# A nanobody against an E. coli endonuclease, swap by swap

The surface this nanobody covers is mostly helical, with aromatic and other nonpolar side chains bordered by charged loops. It belongs to an uncharacterized endonuclease from Escherichia coli O157:H7. All structures and binding outcomes here are predictions, with no measured affinities behind them.

Target sequence: DIHGRVVRVLDGDTIEVMDSRKAVRIRLVNIDAPEKKQDYGRWSTDMMKSLVAGKTVTVTYFQRDRYGRMLGQVYAPDGMNVNQFMVRAGAAWVYEQYNTDPVLPVLQNEARQQKRGLWSDADPVPPWIWRHRK

Starting nanobody: QVQLVESGGGLVQAGGSLRLSCAASGFTSRIIQMGWYRQAPGKQRELVAAITNGGSKKYADFVEGRFTISRGNAKNTVYLQMNSLSVEDTAVYYCATIAVSVSGAFYDYWGQGTQVTVSS

The two are predicted to dock like this:
């Protein structure tokens, strides 16, 4: 596990955590946040900042994706599962094709039914679709 | 015990203005986001406006620049300034929050609602 202070929030699914004397970029596993210029991108980033910025977090489940990014589950100091919170709050999508957490689809459905965050839009566009726009 | 109390609703002529207030009390946890939803008779509840703890704001498309959400100095109060009201804005308006408990649990809380009636 990594136990370290969050030194930067890059967006709604990517943070940098101090591991000993080295900042490590962590991609939150199983979720996909709206892109920086996509609708709800800043909303998602602000949500992540409110949960973890400047706090000591625990990062577990270290894998690298096919792009070499370190993937992890992030826990706030109070024990909150940050990956799950982002989905439950409507601040990120479940990355269904690769998802390994069976709780996430349930939380996403709850967020949709309650019209939280990005689900308040009538026709929200997933980030992986948005990224393929011309 | 957590309470959300709305105020500022009432009867107003079309073209008029109202300011809704929502005060949150009894929280020992962090409020992450506050917002306003509305529900007209026979319709589904819909978002009007929301504001995150970091200050990001989101408005429903139907607001069309007429409403402004803001937070009070104490951060546990949210306001909705509604201008240029029309009959279609008639609804019960609910304050809602997303909060995190001291143990990291997710909570969403809702007020009882305040009626806004816009007359022609």
């Amino acid at each position: 596990d990594i136990h370290g202070r969050v030194v930067r929030v890059l967006d709604g699914d990517t943070i940098e955590v101090m591991d000993s004397r080295k900042a490590v970029r962590i991609r939150l596993v199983n979720i996909d946040a709206p892109e920086k210029k996509q609708d709800y991108g800043r909303w998602s980033t602000d949500m992540m900042k409110s949960l973890v910025a400047g706090k000591t977090v625990t990062v577990t489940y270290f894998q690298r994706d096919r792009y070499g990014r370190m993937l992890g589950q992030v826990y706030a100091p109070d024990g909150m599962n940050v990956n799950q919170f982002m989905v439950r709050a409507g601040a990120a999508w479940v990355y269904e094709q690769y998802n390994t957490d069976p709780v996430l689809p349930v939380l996403q459905n709850e967020a949709r039914q309650q019209k939280r965050g990005l689900w308040s839009d009538a026709d929200p566009v997933p980030p992986w679709i948005w990224r393929h726009r011309k | 015990q957590v309470q959300l109390v709305e105020s500022g609703g009432g009867l107003v002529q079309a073209g008029g203005s109202l300011r809704l207030s929502c005060a949150a009390s009894g929280f020992t946890s962090r409020i992450i986001q506050m917002g306003w939803y509305r529900q007209a008779p026979g319709k589904q509840r819909e978002l009007v406006a929301a504001i995150t703890n970091g200050g990001s704001k989101k408005y429903a498309d139907f607001v069309e620049g007429r409403f402004t959400i803001s937070r009070g100095n104490a951060k546990n109060t949210v306001y909705l300034q509604m201008n240029s009201l029309s009959v279609e804005d008639t609804a019960v308006y609910y304050c809602a929050t997303i909060a995190v408990s001291v143990s990291g649990a997710f909570y969403d809380y809702w007020g009882q609602g305040t009626q806004v009636t816009v007359s022609s």

Numbering runs sequentially along each chain and follows no antibody scheme. Initially, the binder's Q33 and several CDR2 residues gather around target W43, while CDR3 covers target F85 and A89. Binder R30, K58 and D108 form salt bridges with target D78, D39 and R116, respectively. Each step makes one swap in the working design, the best variant so far, and is compared with it.

## Step 1: I32L

I32L in CDR1 is predicted to bind slightly better and is carried forward. Isoleucine rests against target M47 and L51; leucine keeps both and also reaches F85, so its branching may suit this nonpolar patch better. Hydrogen bonds also appear from binder R45 to target Q114 and from binder T52 to target D46.

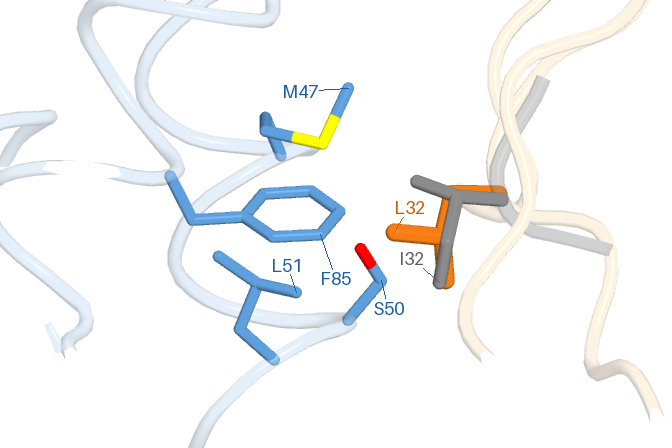
I32L, with the old side chain gray, the new one orange, and target M47, S50, L51 and F85 blue. Here and below, any dashes link polar atoms that lie close in one sampled model; the text follows the consensus of the predictions, so the two can differ.

## Step 2: D108T

D108T in CDR3 is predicted to weaken binding greatly, so aspartate stays. It lies against target R116 and forms a salt bridge, which neutral threonine cannot do. Losing that pairing is a likely cause, though the variant has no reliable pose to inspect.

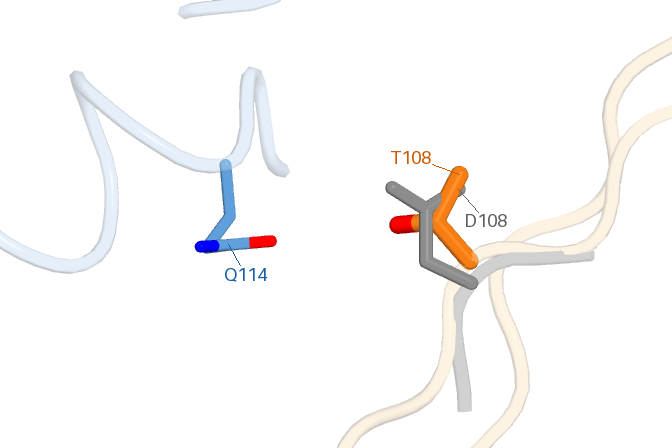
D108T near target Q114, with the old binder laid onto the new pose.

## Step 3: L32A

L32A is strongly disfavored by the calculation and is dropped. The binder can no longer be placed with confidence. Alanine's methyl group is probably too short to fill the space that leucine occupies against target M47, L51 and F85.

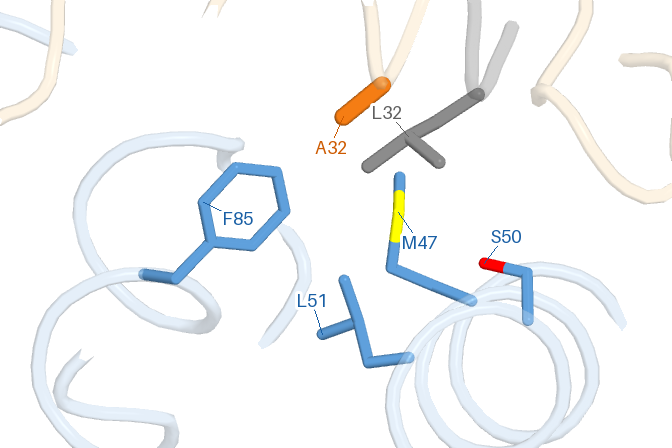
L32A with target M47, S50, L51 and F85.

## Step 4: K58F

With K58F in CDR2, the nanobody is expected to be a much weaker binder, and lysine is retained. Its charged tip pairs with target D39 while its chain lies along Y40 and W43. Phenylalanine offers nonpolar surface without the charge, a plausible reason for the loss, but its pose is uncertain.

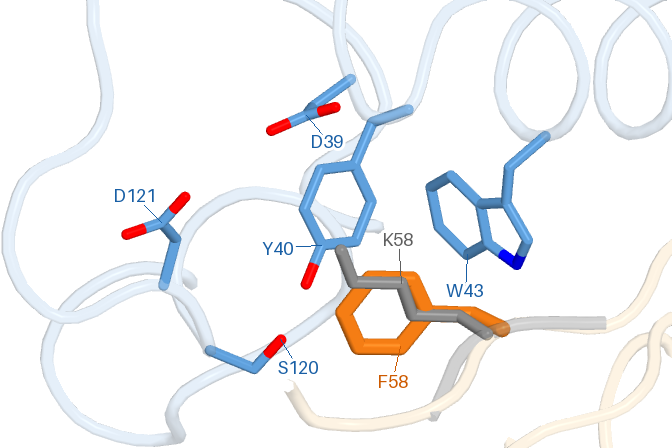
K58F with target D39, Y40, W43, S120 and D121.

## Step 5: G55K

G55K in CDR2 leaves predicted binding about the same and is not adopted. Glycine and lysine both only graze target D46, so the added charge gains no salt bridge. Binder R45 loses its bond to target Q114, and binder S56 its packing against D46, at little apparent cost.

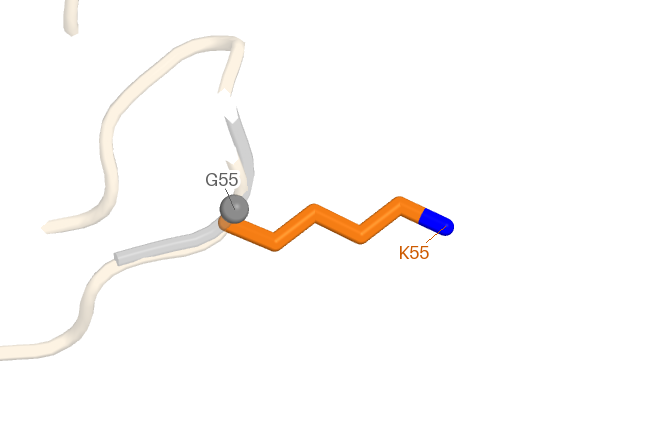
G55K, with no target residue near enough to draw.

## Step 6: A99L

A99L in CDR3 is predicted to bind worse, so alanine remains. Alanine skims target F85, whereas leucine finds no lasting contact. Binder I98 also leaves F85, and the R45 bond to target Q114 disappears, suggesting an indirect effect on how the binder sits.

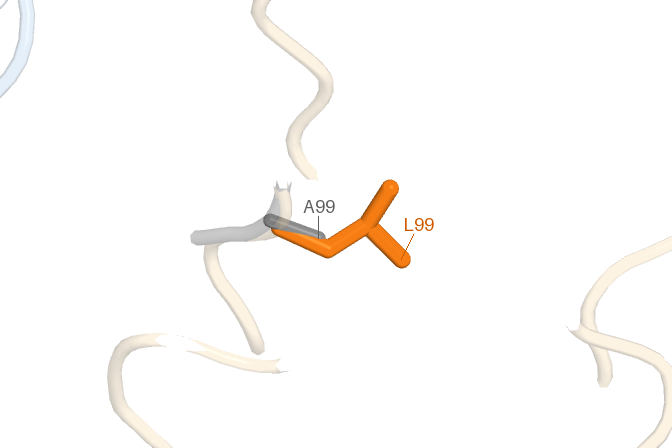
A99L, with no target residue close enough to show.

## Step 7: G54L

G54L in CDR2 is predicted to strengthen binding and joins the working design. Glycine hardly reaches target D46, but leucine lies against both D46 and K49: even charged residues have carbon atoms to pack against. Binder N53 also gains a hydrogen bond to target S50. These gains seem to outweigh the packing lost by binder S56 against target W43 and D46, and by binder I98 against target F85.

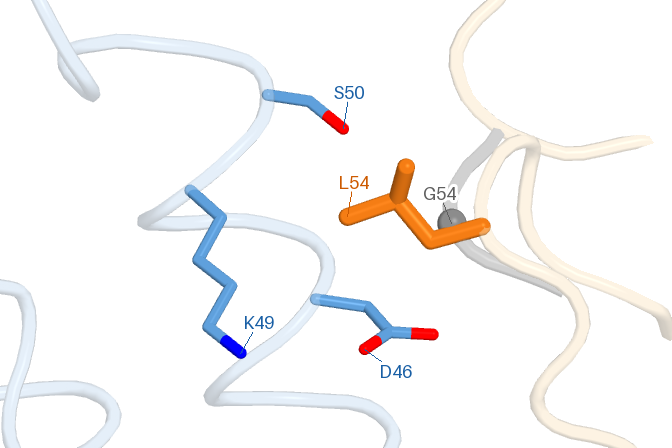
G54L with target D46, K49 and S50.

## Step 8: R30D

The calculation disfavors R30D in CDR1, and arginine is kept. In the working design, it donates a hydrogen bond to the backbone of target S50, despite sitting near the positive K55. Reversing the charge might look attractive, yet the shorter aspartate makes no stable contact, and binder V100 comes away from target M80. Reach and hydrogen bonding may matter more here than the nearby charge.

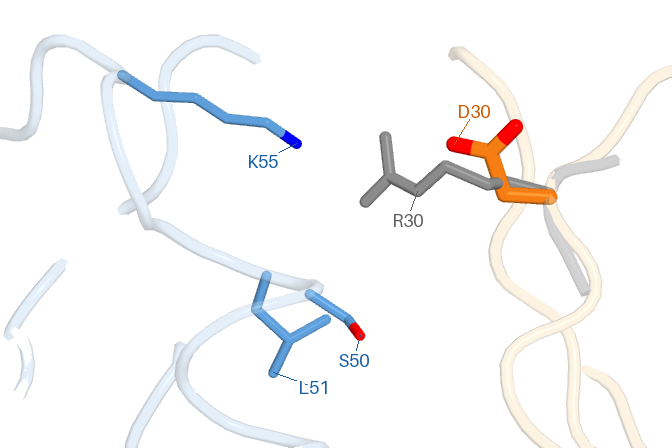
R30D with target S50, L51 and K55.

## Step 9: N53L

N53L in CDR2 is predicted to bind about equally well, leaving the working design unchanged. The hydrogen bond to target S50 gives way to a glancing contact, while binder D108 gains packing against target R116. Either the bond contributes little or the changes offset each other.

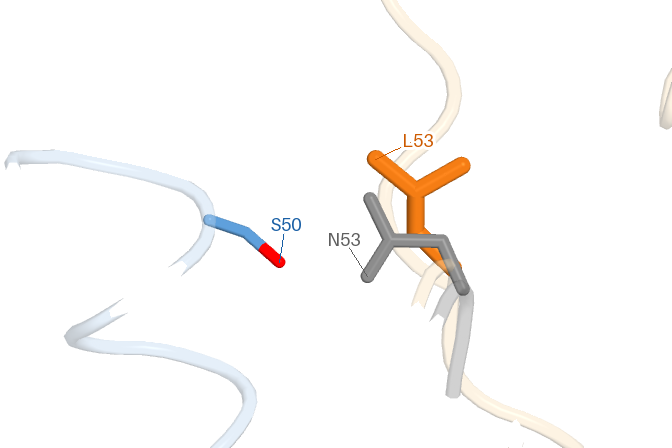
N53L beside target S50.

## Step 10: T52M

T52M in CDR2 is expected to make a stronger binder and is carried forward. Threonine contacts target W43 and D46, with a hydrogen bond to the latter. Methionine gives up that bond, keeps both packing contacts and extends to M47. Binder S56 regains target W43 while losing a backbone hydrogen bond to D46. A longer, flexible, nonpolar side chain appears to be worth more here than those polar links.

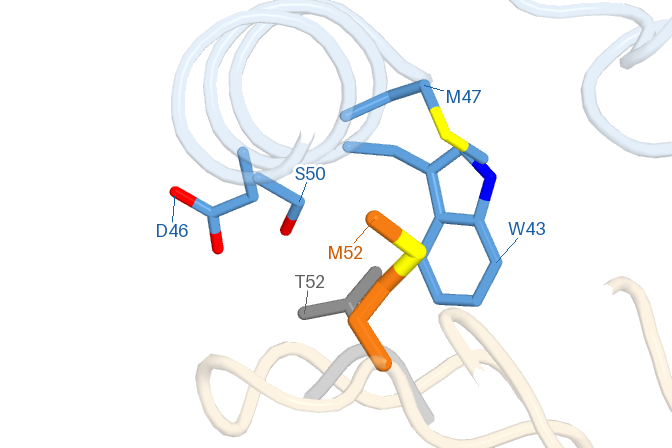
T52M with target W43, D46, M47 and S50.

## Step 11: F106L

F106L in CDR3 is predicted to bind far worse and is set aside. Both side chains touch target F85, R88, A89 and R116, so their partners alone do not explain the drop. A broad aromatic ring may fit among these residues more snugly than leucine does.

Contacts shift elsewhere too. Binder A50 and S56 stop packing against target W43, and binder R45 loses target Q114, while binder Q33 and S56 gain hydrogen bonds to target W43 and R42, respectively.

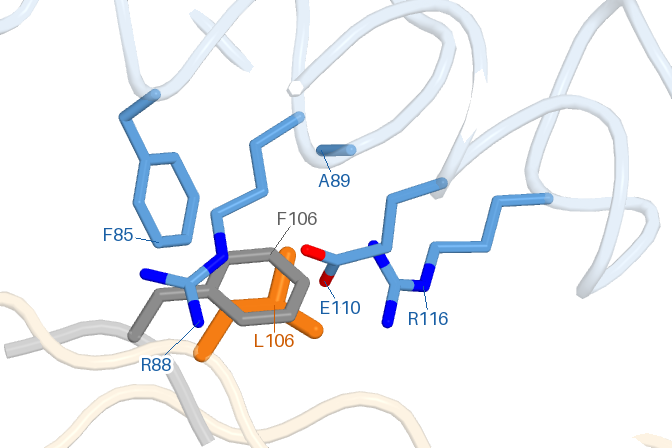
F106L with target F85, R88, A89, E110 and R116.

## Step 12: A99F

A99F makes little difference to predicted binding and is not kept. Alanine's faint contact with target F85 goes, and the ring finds no steady partner. Binder R30 trades its bond to target S50 for a salt bridge with D78, and binder R45 loses target Q114. Since phenylalanine is tolerated, bulk alone cannot explain the leucine result, which also comes from an earlier working design.

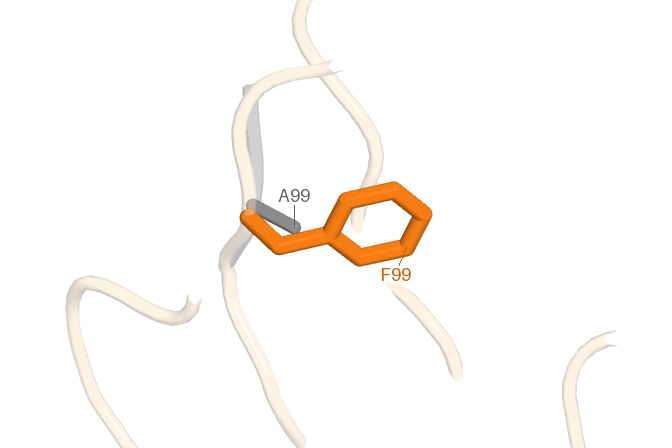
A99F, with no target residue within drawing range.

## Step 13: Q33F

Q33F in CDR1 is predicted to weaken binding sharply, so glutamine stays. Glutamine sits against target W43, while the phenylalanine variant yields no trustworthy pose. A rigid ring may fit poorly where a slimmer, polar side chain lies.

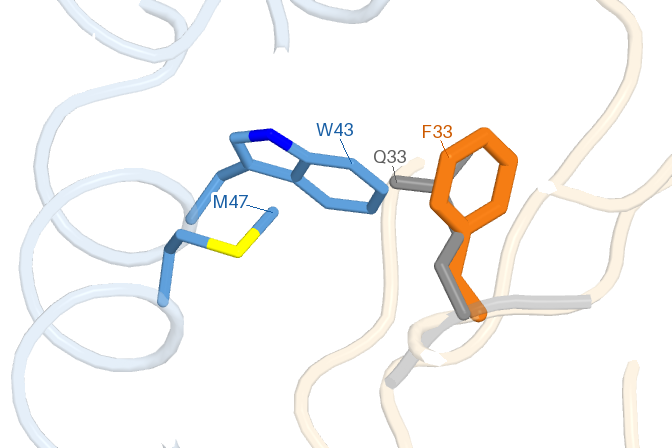
Q33F with target W43 and M47.

## Step 14: S103N

S103N in CDR3 is neither favored nor disfavored by the calculation, and serine remains. Both residues merely brush target D78, consistent with a position on the rim. Binder Q33 loses its packing against target W43 without an evident penalty.

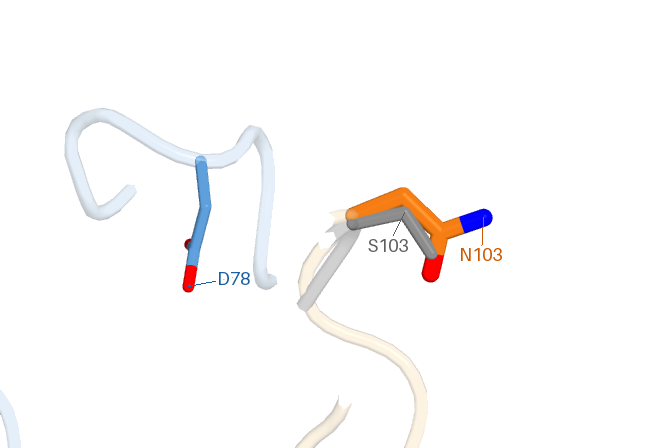
S103N beside target D78.

## Step 15: N53K

N53K is expected to bind much as the working design does and is not adopted. Lysine loses the hydrogen bond to target S50 and gains no steady contact. Together with N53L, this suggests that the bond is dispensable.

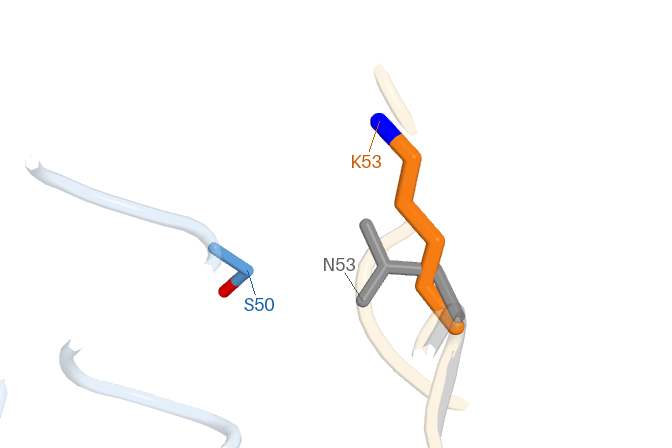
N53K beside target S50.

## Step 16: Q33W

Q33W is expected to give a far weaker binder and is dropped. Tryptophan, like glutamine, contacts target W43. Binder L32 regains target L51, and binder N53 loses its seemingly dispensable bond to target S50. These changes do not explain so large a loss, but both aromatic swaps point to a site that accommodates large rings poorly.

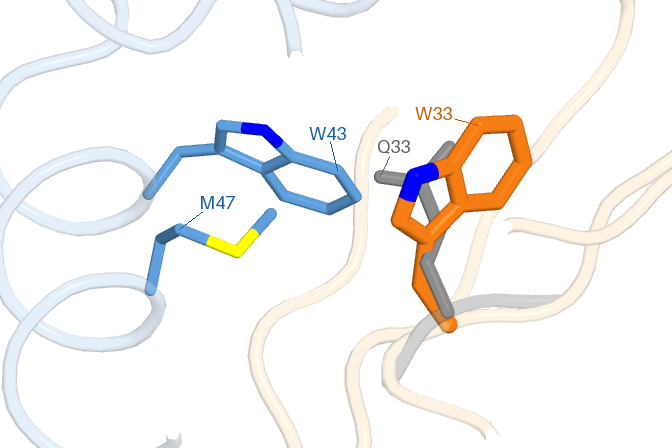
Q33W with target W43 and M47.

## The final design: I32L + T52M + G54L

The best variant of the series carries I32L + T52M + G54L. It is predicted to bind far better than the start, and its interface is modelled with confidence.

Final nanobody: QVQLVESGGGLVQAGGSLRLSCAASGFTSRILQMGWYRQAPGKQRELVAAIMNLGSKKYADFVEGRFTISRGNAKNTVYLQMNSLSVEDTAVYYCATIAVSVSGAFYDYWGQGTQVTVSS

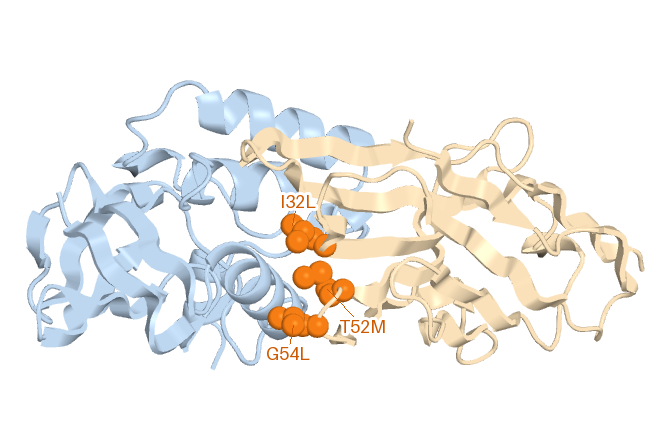
The final complex, with the target pale blue, the binder pale orange and the side chains of I32L + T52M + G54L as orange spheres.

## What this target wants from a binder

The predictions favor nonpolar side chains with enough reach to cover the target's helices: binder L32 against M47 and F85, binder M52 against W43, D46 and M47, and binder L54 against D46 and K49. They also favor keeping the aromatic ring at binder position 106 and the slender glutamine at 33.

Around this core, they favor positive binder K58 opposite target D39, negative binder D108 opposite target R116, and arginine over aspartate at binder position 30. Binder positions 53, 55 and 103 are indifferent to the swaps tried, and enlarging 99 brings no predicted gain.

The swaps to avoid most, by these calculations, are those that remove the charge at binder 58 or 108, shrink 32 to alanine, replace the ring at 106 with leucine, or put a large aromatic side chain at 33.